# Nanobody Substitutions Against an Immunity Protein 63 Domain

The target was an Immunity protein 63 domain-containing protein from Desulfuromonadales, and the binder was a nanobody.

Target sequence: MTAQSTVSPLLKGLDKSAFHIGSLDDEVRVDKLCTDLLKHLLQHLTKQNGLEPERAGELCHGADYFLREFIIGDRQANIFLVDADQVRQFAGHWYIIRTLEPNRAELGDILDGVATCYAFLNKQRLVSDQKAAEVAKACNDLDYYAARIESFWAIENGGFDRWRAECPLDEPGPA

Starting nanobody, numbered sequentially along the chain: DVQLQASGGGSVQAGGSLRLSCVASQNIKGFFGIGWYRQVPGSQRERVALILFGFPFYAGSVEGRFTISRDNAKNSIYLQMNNLKPEDSAVYYCRASLFTKYWGQGTQVTVSS

Folding the sequences together gives this model.
């Protein structure tokens, strides 16, 4: 262990199975746990990485939106089991149909936050190197997602089924 | 669309105190960031105090003298300003943040020697 090790004492011994959602009560509890986790990310970014507080807040907000609204709220899934497909379904489908004015800049900010969050979880040894890399790669595909936004606005008679089939959104599973 | 109404500015002598208030037109509980900025004519707007995910952050020049707080039940954001100095004179703006950043109209603070 070096003087530069920054594993948060509050995250040591974190029980990842506590983020499992099998009921509405679980969803409420996990939502709060996720909020607390993101507070640790904010402190990490500002205190250990020296990031300006406003930028750190923006990154945490992007991660929060993906995790609490999509993964927890819509998918009822464990945030530690997120993979590249779920990032793609969020950015290439769910975000676009659920946002009043979807746009590249906002989506890019959200995905920066998601990638930052999973890099942090990897640094805390809560997700594998492979998972963090897969999430980051999916987050970097912004040109594809921007093209999905443009094609959404260009949909004409009967085109929605074709549009959604290109990047399908899986049915949410029971938690 | 969120509207913010700032108030509580005024004139005080150095060493005095003021309390700024900012009332939002809707519930601010879900906003990840709230804060106060200030601007002197001819300068860029600068950060004074923020609450981000429940954590307060202060500009070095005001740390220890200013306190930011929120009252979600009243949809309100506050800035308690103590031991005011002439260099604190500015128009103060409140801000609330989601993906869109919402600004209040400013309130003037003037601190005389």
């Amino acid at each position: 262990m070096t003087a530069q090790s920054t594993v948060s004492p509050l995250l040591k011994g974190l029980d990842k199975s506590a983020f499992h959602i099998g009921s509405l009560d679980d969803e409420v509890r996990v939502d709060k746990l996720c909020t607390d986790l993101l507070k640790h990310l904010l402190q990490h970014l500002t205190k250990q990485n020296g990031l300006e507080p406003e930028r750190a807040g923006e990154l945490c907000h992007g991660a929060d939106y993906f995790l609490r609204e999509f993964i927890i709220g819509d998918r009822q899934a464990n945030i530690f089991l997120v993979d590249a497909d779920q990032v793609r379904q969020f950015a290439g489908h769910w975000y676009i149909i659920r946002t009043l004015e979807p746009n590249r800049a906002e989506l890019g900010d959200i995905l920066d936050g998601v990638a930052t969050c999973y890099a942090f979880l990897n640094k805390q040894r809560l997700v594998s190197d492979q998972k963090a890399a897969e999430v980051a790669k999916a987050c970097n595909d912004l040109d594809y997602y921007a093209a999905r936004i443009e094609s959404f606005w260009a949909i004409e008679n009967g085109g929605f089924d074709r549009w959604r089939a290109e990047c399908p959104l899986d049915e949410p599973g029971p938690a | 669309d969120v509207q913010l109404q700032a108030s509580g500015g005024g004139s005080v002598q150095a060493g005095g105190s003021l309390r700024l208030s900012c009332v939002a037109s809707q519930n601010i509980k879900g906003f990840f960031g709230i804060g106060w900025y200030r601007q002197v004519p001819g300068s860029q707007r600068e950060r004074v105090a923020l609450i981000l995910f429940g954590f307060p952050f202060y500009a070095g020049s005001v740390e220890g003298r200013f306190t930011i707080s929120r009252d979600n039940a009243k949809n309100s954001i506050y800035l308690q300003m103590n031991n005011l100095k002439p260099e604190d004179s500015a128009v103060y703006y409140c801000r609330a943040s989601l993906f869109t950043k919402y600004w209040g109209q400013g309130t003037q603070v003037t601190v005389s020697s």

Every structure and every verdict below was computed; no affinity was measured.

## K101->H

K101->H, predicted call: better. It became the running best.

Position 101 sits in CDR3, the nanobody's third variable loop. In the starting design, the binder's K101 formed a salt bridge with the target's E58, an acidic residue on a helix. In the mutant, H101 hydrogen-bonded to E58 and packed against it. Elsewhere, the binder's R95 lost its salt bridge with the target's E54. On paper, then, this mutant gave up charge pairing and still came out ahead. The contacts alone did not explain why, so we should be slow to credit the new hydrogen bond.

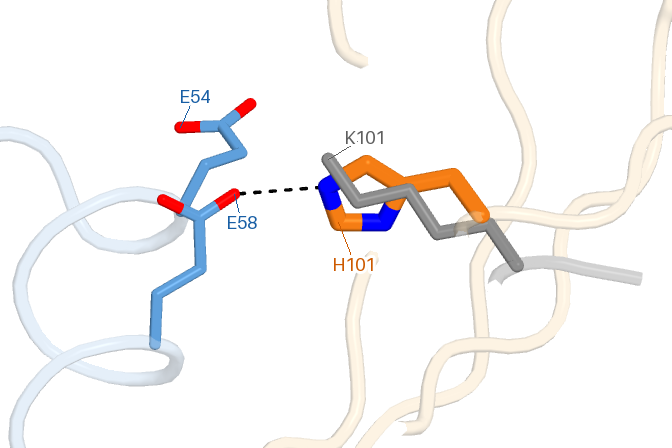
K101->H in close-up, with the old side chain in gray, the new one in orange, and the target's E54 and E58 in blue. In every panel, a dashed line is a polar contact in that particular model; the text goes by what most predictions agree on, which may be fewer bonds.

## F53->M/F57->N/H101->R

The next mutant carried three substitutions, F53->M/F57->N/H101->R, and together they likely made a far looser binder than the running best. They were dropped.

F53 and F57 both belong to CDR2, the second variable loop. Before the change, F53 lay against the target's L42, G57, C60 and H61, while F57 covered L42, T46 and P53. H101 was the residue we had just met beside E58. The model could not place this mutant with any confidence, so there were no new contacts to read. A plausible inference is that losing two aromatic side chains from a largely greasy patch hurt, but the three changes came together and none can be blamed alone.

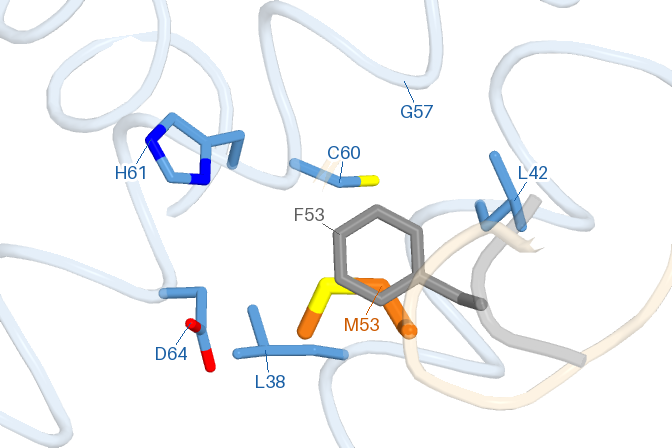
F53->M in close-up, with the target's L38, L42, G57, C60, H61 and D64.

## F53->L

Against the running best, F53->L likely lost on binding. The phenylalanine stayed.

This time position 53 changed by itself. Leucine is still greasy, but it is smaller than phenylalanine and has no ring. In the model, L53 kept its contact with the target's L42 and picked up L38 and K39, but it let go of G57, C60 and H61. The surroundings shifted too: the binder's F32 traded E58 for C60 and D64, R47 now packed against E54, F99 lost E106, and H101 lost its hydrogen bond to E58. The likely reason is that leucine was too small to cover the ground the aromatic ring had covered.

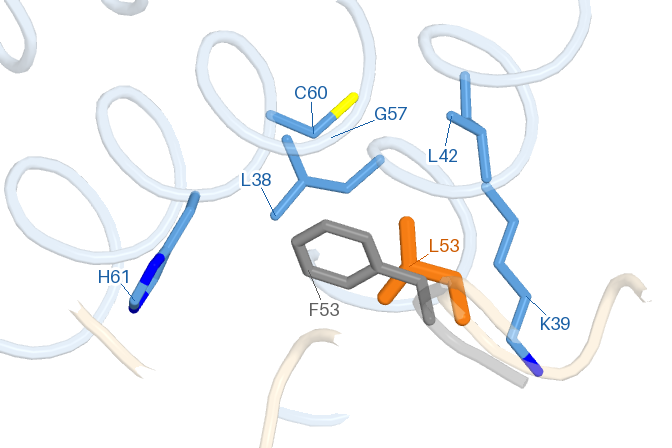
F53->L in close-up, with the target's L38, K39, L42, G57, C60 and H61.

## F32->V

F32->V, predicted call: worse, and by a wide margin. The running best was unchanged.

F32 is in CDR1, the first variable loop. It had packed against the target's G57, E58 and H61, close to the area covered by F53. Valine is also hydrophobic, so greasiness was not what went missing. The mutant had no reliable pose, which leaves us without a contact-by-contact comparison. The loss of size and of the aromatic ring is the simplest inference.

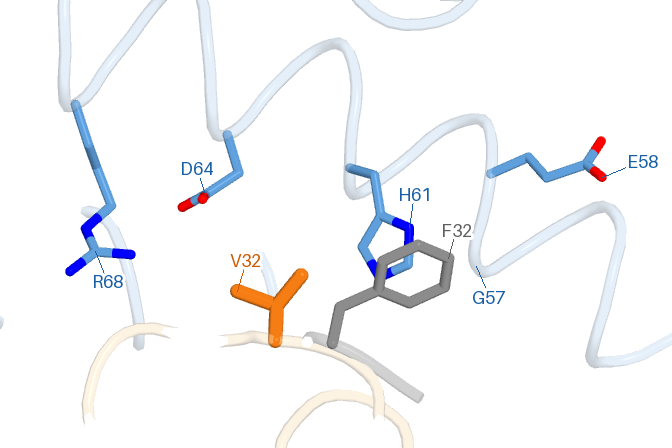
F32->V in close-up, with the target's G57, E58, H61, D64 and R68.

## L52->G/F53->W

The pair L52->G/F53->W likely made the binder, relative to the running best, a much looser one. Neither substitution was kept.

These are neighbors in CDR2. L52 had packed against the target's P53, and F53 had its familiar contacts with L42, G57, C60 and H61. Glycine removed the first side chain altogether, while tryptophan enlarged the second. Again the model offered no trustworthy pose. The missing leucine may have left P53 uncovered, or the tryptophan may have been too bulky; the pair cannot tell us which.

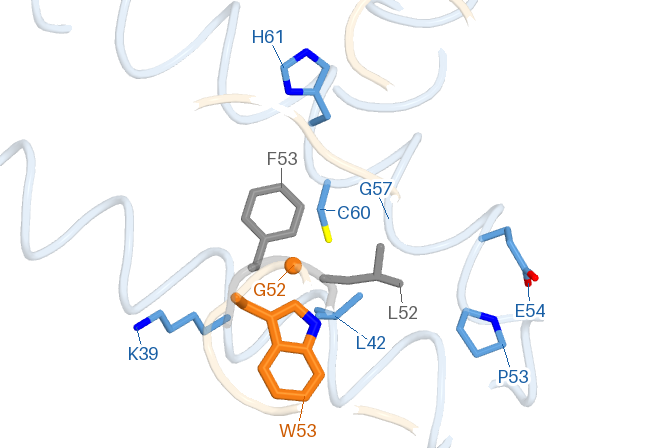
F53->W and L52->G, laid onto the earlier design's pose, with the target's K39, L42, P53, E54, G57, C60 and H61.

## F99->K

Against the running best, F99->K likely tied on binding. With no predicted gain, F99 stayed.

F99 is in CDR3, and it had packed against the target's H61, Y65, E106 and I110. That is a mixed pocket, with aromatic and greasy surfaces beside an acidic residue. The lysine made only faint contact with T99 and E106, so most of the packing was gone. The contacts would have suggested a loss, and they did not explain the tie. One possibility is that lysine's positive charge was at least tolerated near E106.

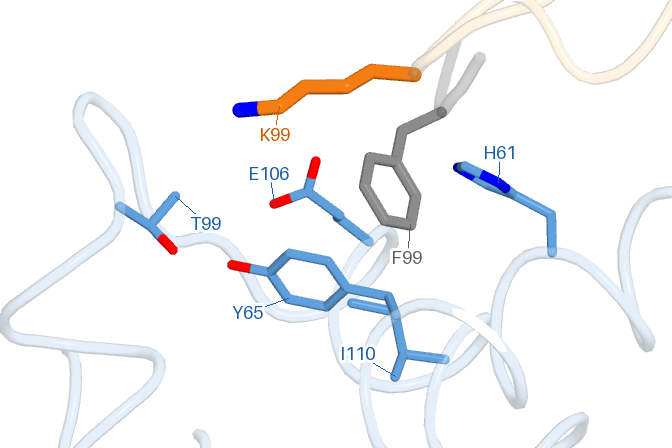
F99->K in close-up, with the target's H61, Y65, T99, E106 and I110.

## L50->G/F53->V/F57->Y

L50->G/F53->V/F57->Y, predicted call: far worse. The running best stood.

All three positions are in CDR2. L50 had packed against the target's E54, F53 against L42, G57, C60 and H61, and F57 against L42, T46 and P53. The mutant erased one side chain, shrank another, and added a hydroxyl group to the third. No dependable pose came back. The lost bulk at 50 and 53 may have mattered, but nothing here separates those changes from each other or from the tyrosine.

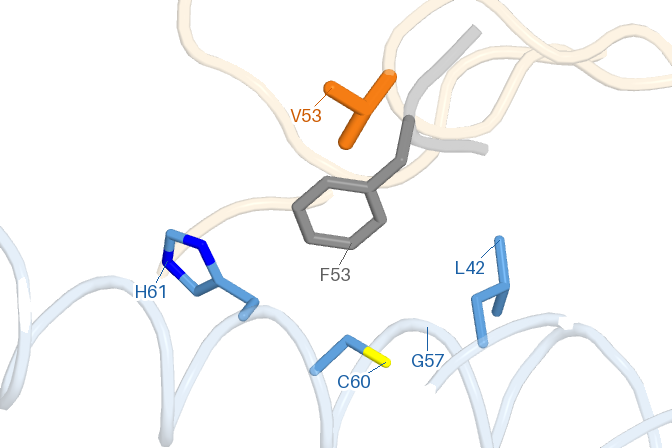
F53->V, laid onto the earlier design's pose, with the target's L42, G57, C60 and H61.

## F99->Y

F99->Y likely made the binder, relative to the running best, a far looser one. F99 was retained.

This is a small edit on paper: the ring stays and a hydroxyl group is added. F99 had sat against the target's H61, Y65, E106 and I110, and the model could not settle on a pose for Y99. It is tempting to say that the pocket rejects polarity, but lysine is more polar still and had tied at this very position. So we have a strong predicted penalty without a good explanation.

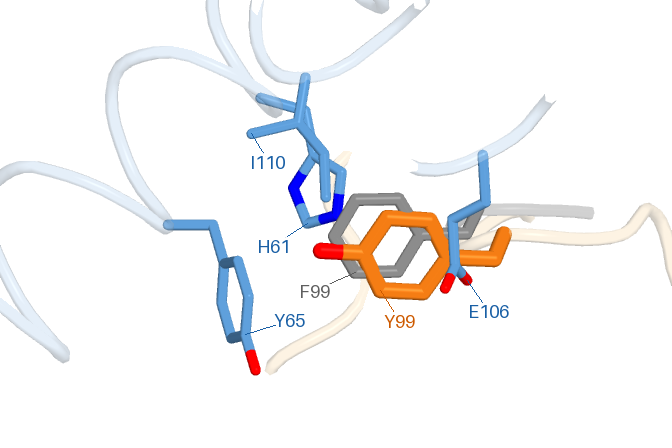
F99->Y in close-up, with the target's H61, Y65, E106 and I110.

## F32->Y/F99->W

Against the running best, F32->Y/F99->W likely won on binding. Both substitutions were carried forward.

In CDR1, Y32 kept the contacts with the target's G57 and H61 but dropped E58. In CDR3, W99 packed against the same four residues as the phenylalanine had: H61, Y65, E106 and I110. Both positions stayed aromatic. The larger tryptophan may have filled its pocket more fully, but that is an inference, and the two changes were never tested apart.

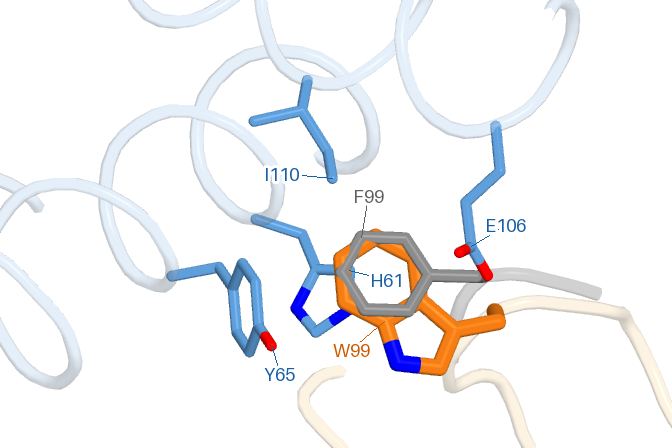
F99->W in close-up, with the target's H61, Y65, E106 and I110.

## F53->Y/F55->I/L98->G

F53->Y/F55->I/L98->G, predicted call: better. All three substitutions joined the running best.

At position 53, the tyrosine packed against the target's C60 and D64 and hydrogen-bonded to D64, while the earlier contacts with L42, G57 and H61 dropped away. At position 55, also in CDR2, isoleucine held on to L42 and Q43 and added K39. At position 98 in CDR3, both the leucine and the glycine only grazed H61. The most visible change was the polar contact with D64, which may have helped, but the gain belongs to the trio.

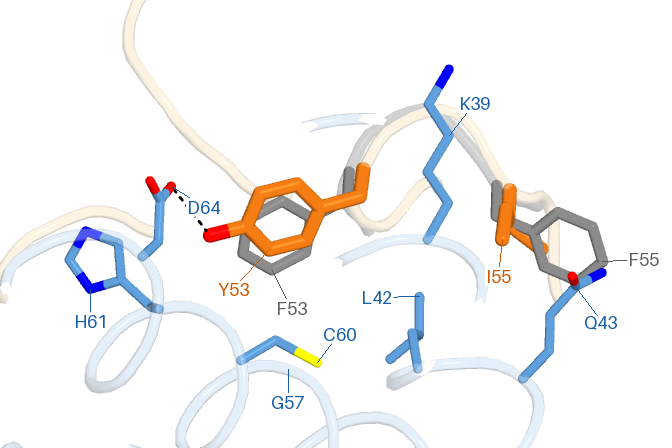
F53->Y and F55->I in close-up, with the target's K39, L42, Q43, G57, C60, H61 and D64.

## P56->L

P56->L likely made the binder, relative to the running best, a looser one. P56 was kept.

This CDR2 residue sits between I55 and F57, both of which touch the target. P56 itself had no steady contact, and neither did L56. The contacts gave no reason for the loss. Still, it is a useful reminder that a residue can matter to the prediction without touching the target.

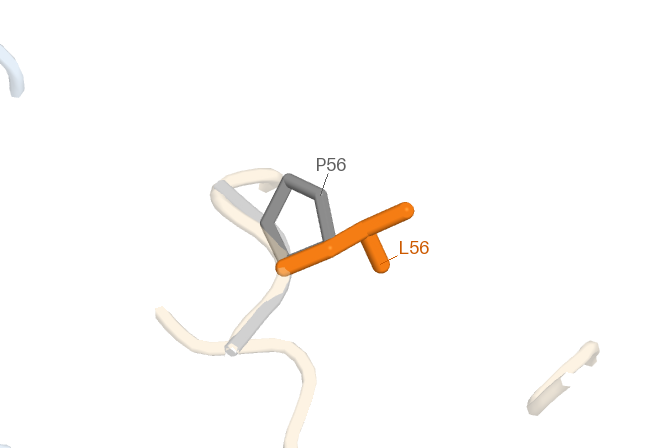
P56->L in close-up, with no target residue near enough to be drawn.

## Y53->R/G98->L

Against the running best, Y53->R/G98->L likely lost on binding. Neither change was adopted.

R53 still packed against the target's C60 and D64, and it replaced the hydrogen bond to D64 with a salt bridge. L98 grazed H61, just as G98 had. Judged by contacts alone, this looked like a fair trade. One inference is that opposite charge did not make up for losing the aromatic ring at 53, although the return of leucine at 98 clouds the comparison.

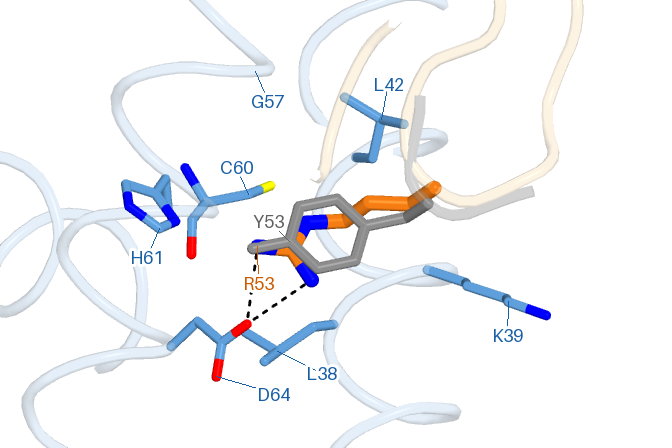
Y53->R in close-up, with the target's L38, K39, L42, G57, C60, H61 and D64.

## I55->Y/W99->K

I55->Y/W99->K, predicted call: worse. Both original residues stayed.

Y55 packed against the same target residues as I55: K39, L42 and Q43. The change at 99 was more visible, since K99 only brushed H61 and E106 where W99 had also covered Y65 and I110. Nearby, Y53 gained packing on L42 but lost its packing on D64. The lost tryptophan surface may have contributed. Even so, lysine had tied with phenylalanine here earlier, and this mutant does not isolate either substitution.

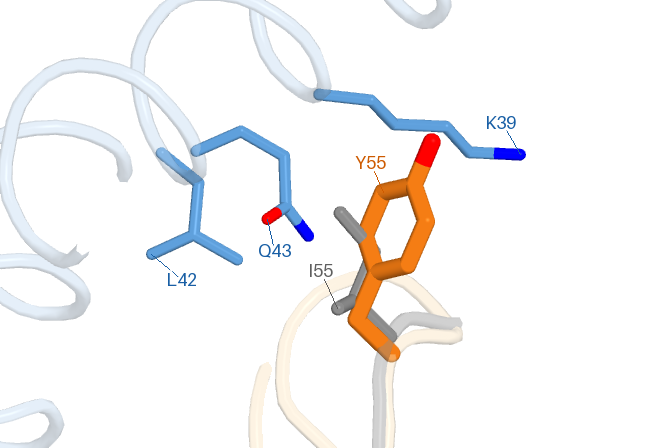
I55->Y in close-up, with the target's K39, L42 and Q43.

## L52->D

L52->D likely made the binder, relative to the running best, a looser one. The leucine remained.

L52 had packed against the target's L42 and P53. D52 made only weak contact with L42, P53 and G57. At a distance, R47 gained packing on E54 and W99 lost its packing on E106. The inference here is plain: a small, negatively charged side chain is a poor replacement for a greasy one against leucine and proline, and the acidic E54 is close by.

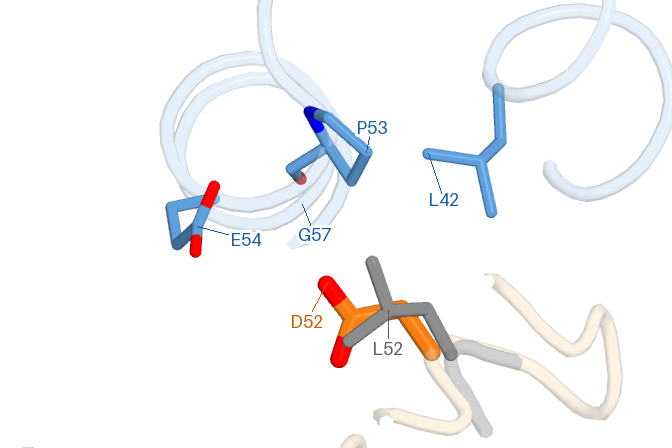
L52->D in close-up, with the target's L42, P53, E54 and G57.

## H101->S

Against the running best, H101->S likely tied on binding. H101 was left in place.

The histidine had hydrogen-bonded to the target's E58, and the serine made no steady contact at all. That suggests the hydrogen bond was worth little in the prediction. It also casts the first mutant in a new light: the gain there may have owed more to losing the lysine than to acquiring the histidine.

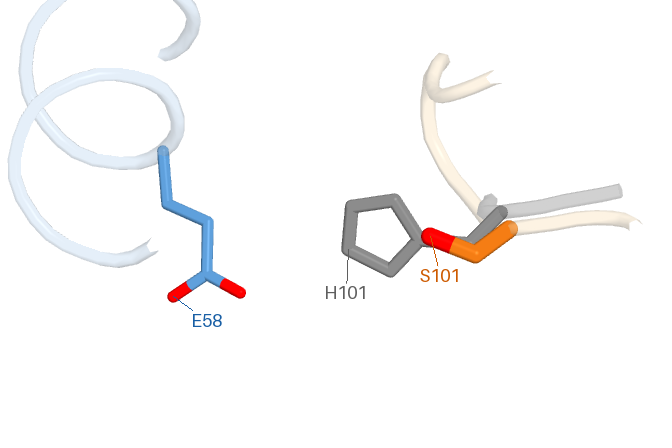
H101->S in close-up, with the target's E58.

## L52->I

L52->I, predicted call: no difference. L52 stayed in the running best.

Both side chains packed against the target's L42 and P53. Leucine and isoleucine are alike in size and greasiness, which probably explains the tie.

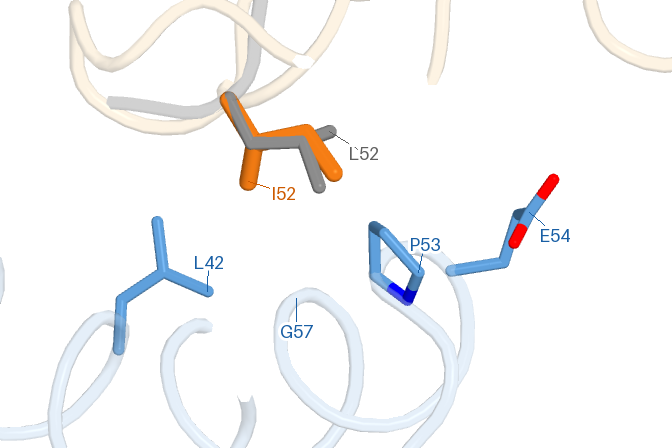
L52->I in close-up, with the target's L42, P53, E54 and G57.

## The final design

The overall best was the mutant that brought in F53->Y/F55->I/L98->G, on top of F32->Y/F99->W and K101->H. It was predicted to be a far better binder than the starting nanobody.

Final nanobody: DVQLQASGGGSVQAGGSLRLSCVASQNIKGFYGIGWYRQVPGSQRERVALILYGIPFYAGSVEGRFTISRDNAKNSIYLQMNNLKPEDSAVYYCRASGWTHYWGQGTQVTVSS

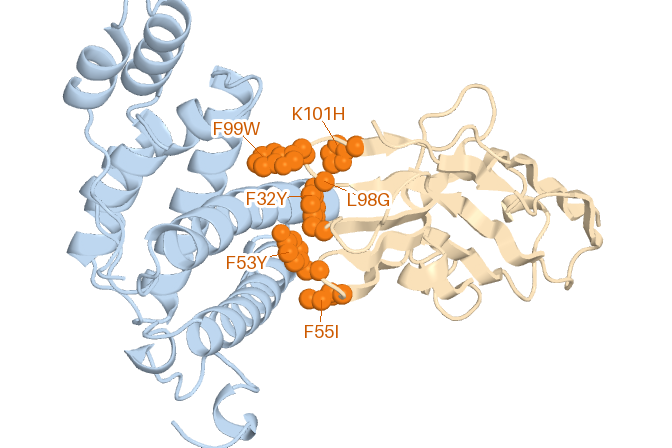
The whole final complex, with the target in pale blue, the binder in pale orange, and the side chains that differ from the start as orange spheres.

## What this target wants from a binder

The predictions favor a broad hydrophobic and aromatic surface laid across the target's helices, with a few polar contacts around it.

CDR2 carries much of that surface. At 52, they favor a branched greasy side chain, leucine or isoleucine, against the target's L42 and P53; aspartate was predicted to be worse. At 53, they favor an aromatic ring of moderate size. Leucine lost on its own, while methionine, valine, tryptophan and arginine lost only in company, and tyrosine's gain was shared. At 55, isoleucine sat well against K39, L42 and Q43, though its own effect was never isolated. F57 covered L42, T46 and P53 in the final design, and both mutants that changed it did badly alongside other changes. P56 is best left alone, even though it touches nothing.

In CDR1, position 32 favors an aromatic residue near G57 and H61; valine was costly. In CDR3, tryptophan at 99 suits the pocket of H61, Y65, E106 and I110, with the caution that its gain was shared. Tyrosine there was predicted to be very damaging, and lysine gave mixed results. At 101, histidine and serine looked equivalent, and both are better guesses than lysine, so contact with E58 does not seem essential.

Finally, the framework residues Y37 and R47 met the target's acidic E52 and E54 in the final model. They were never varied, so keeping them is a sensible default, not a tested lesson.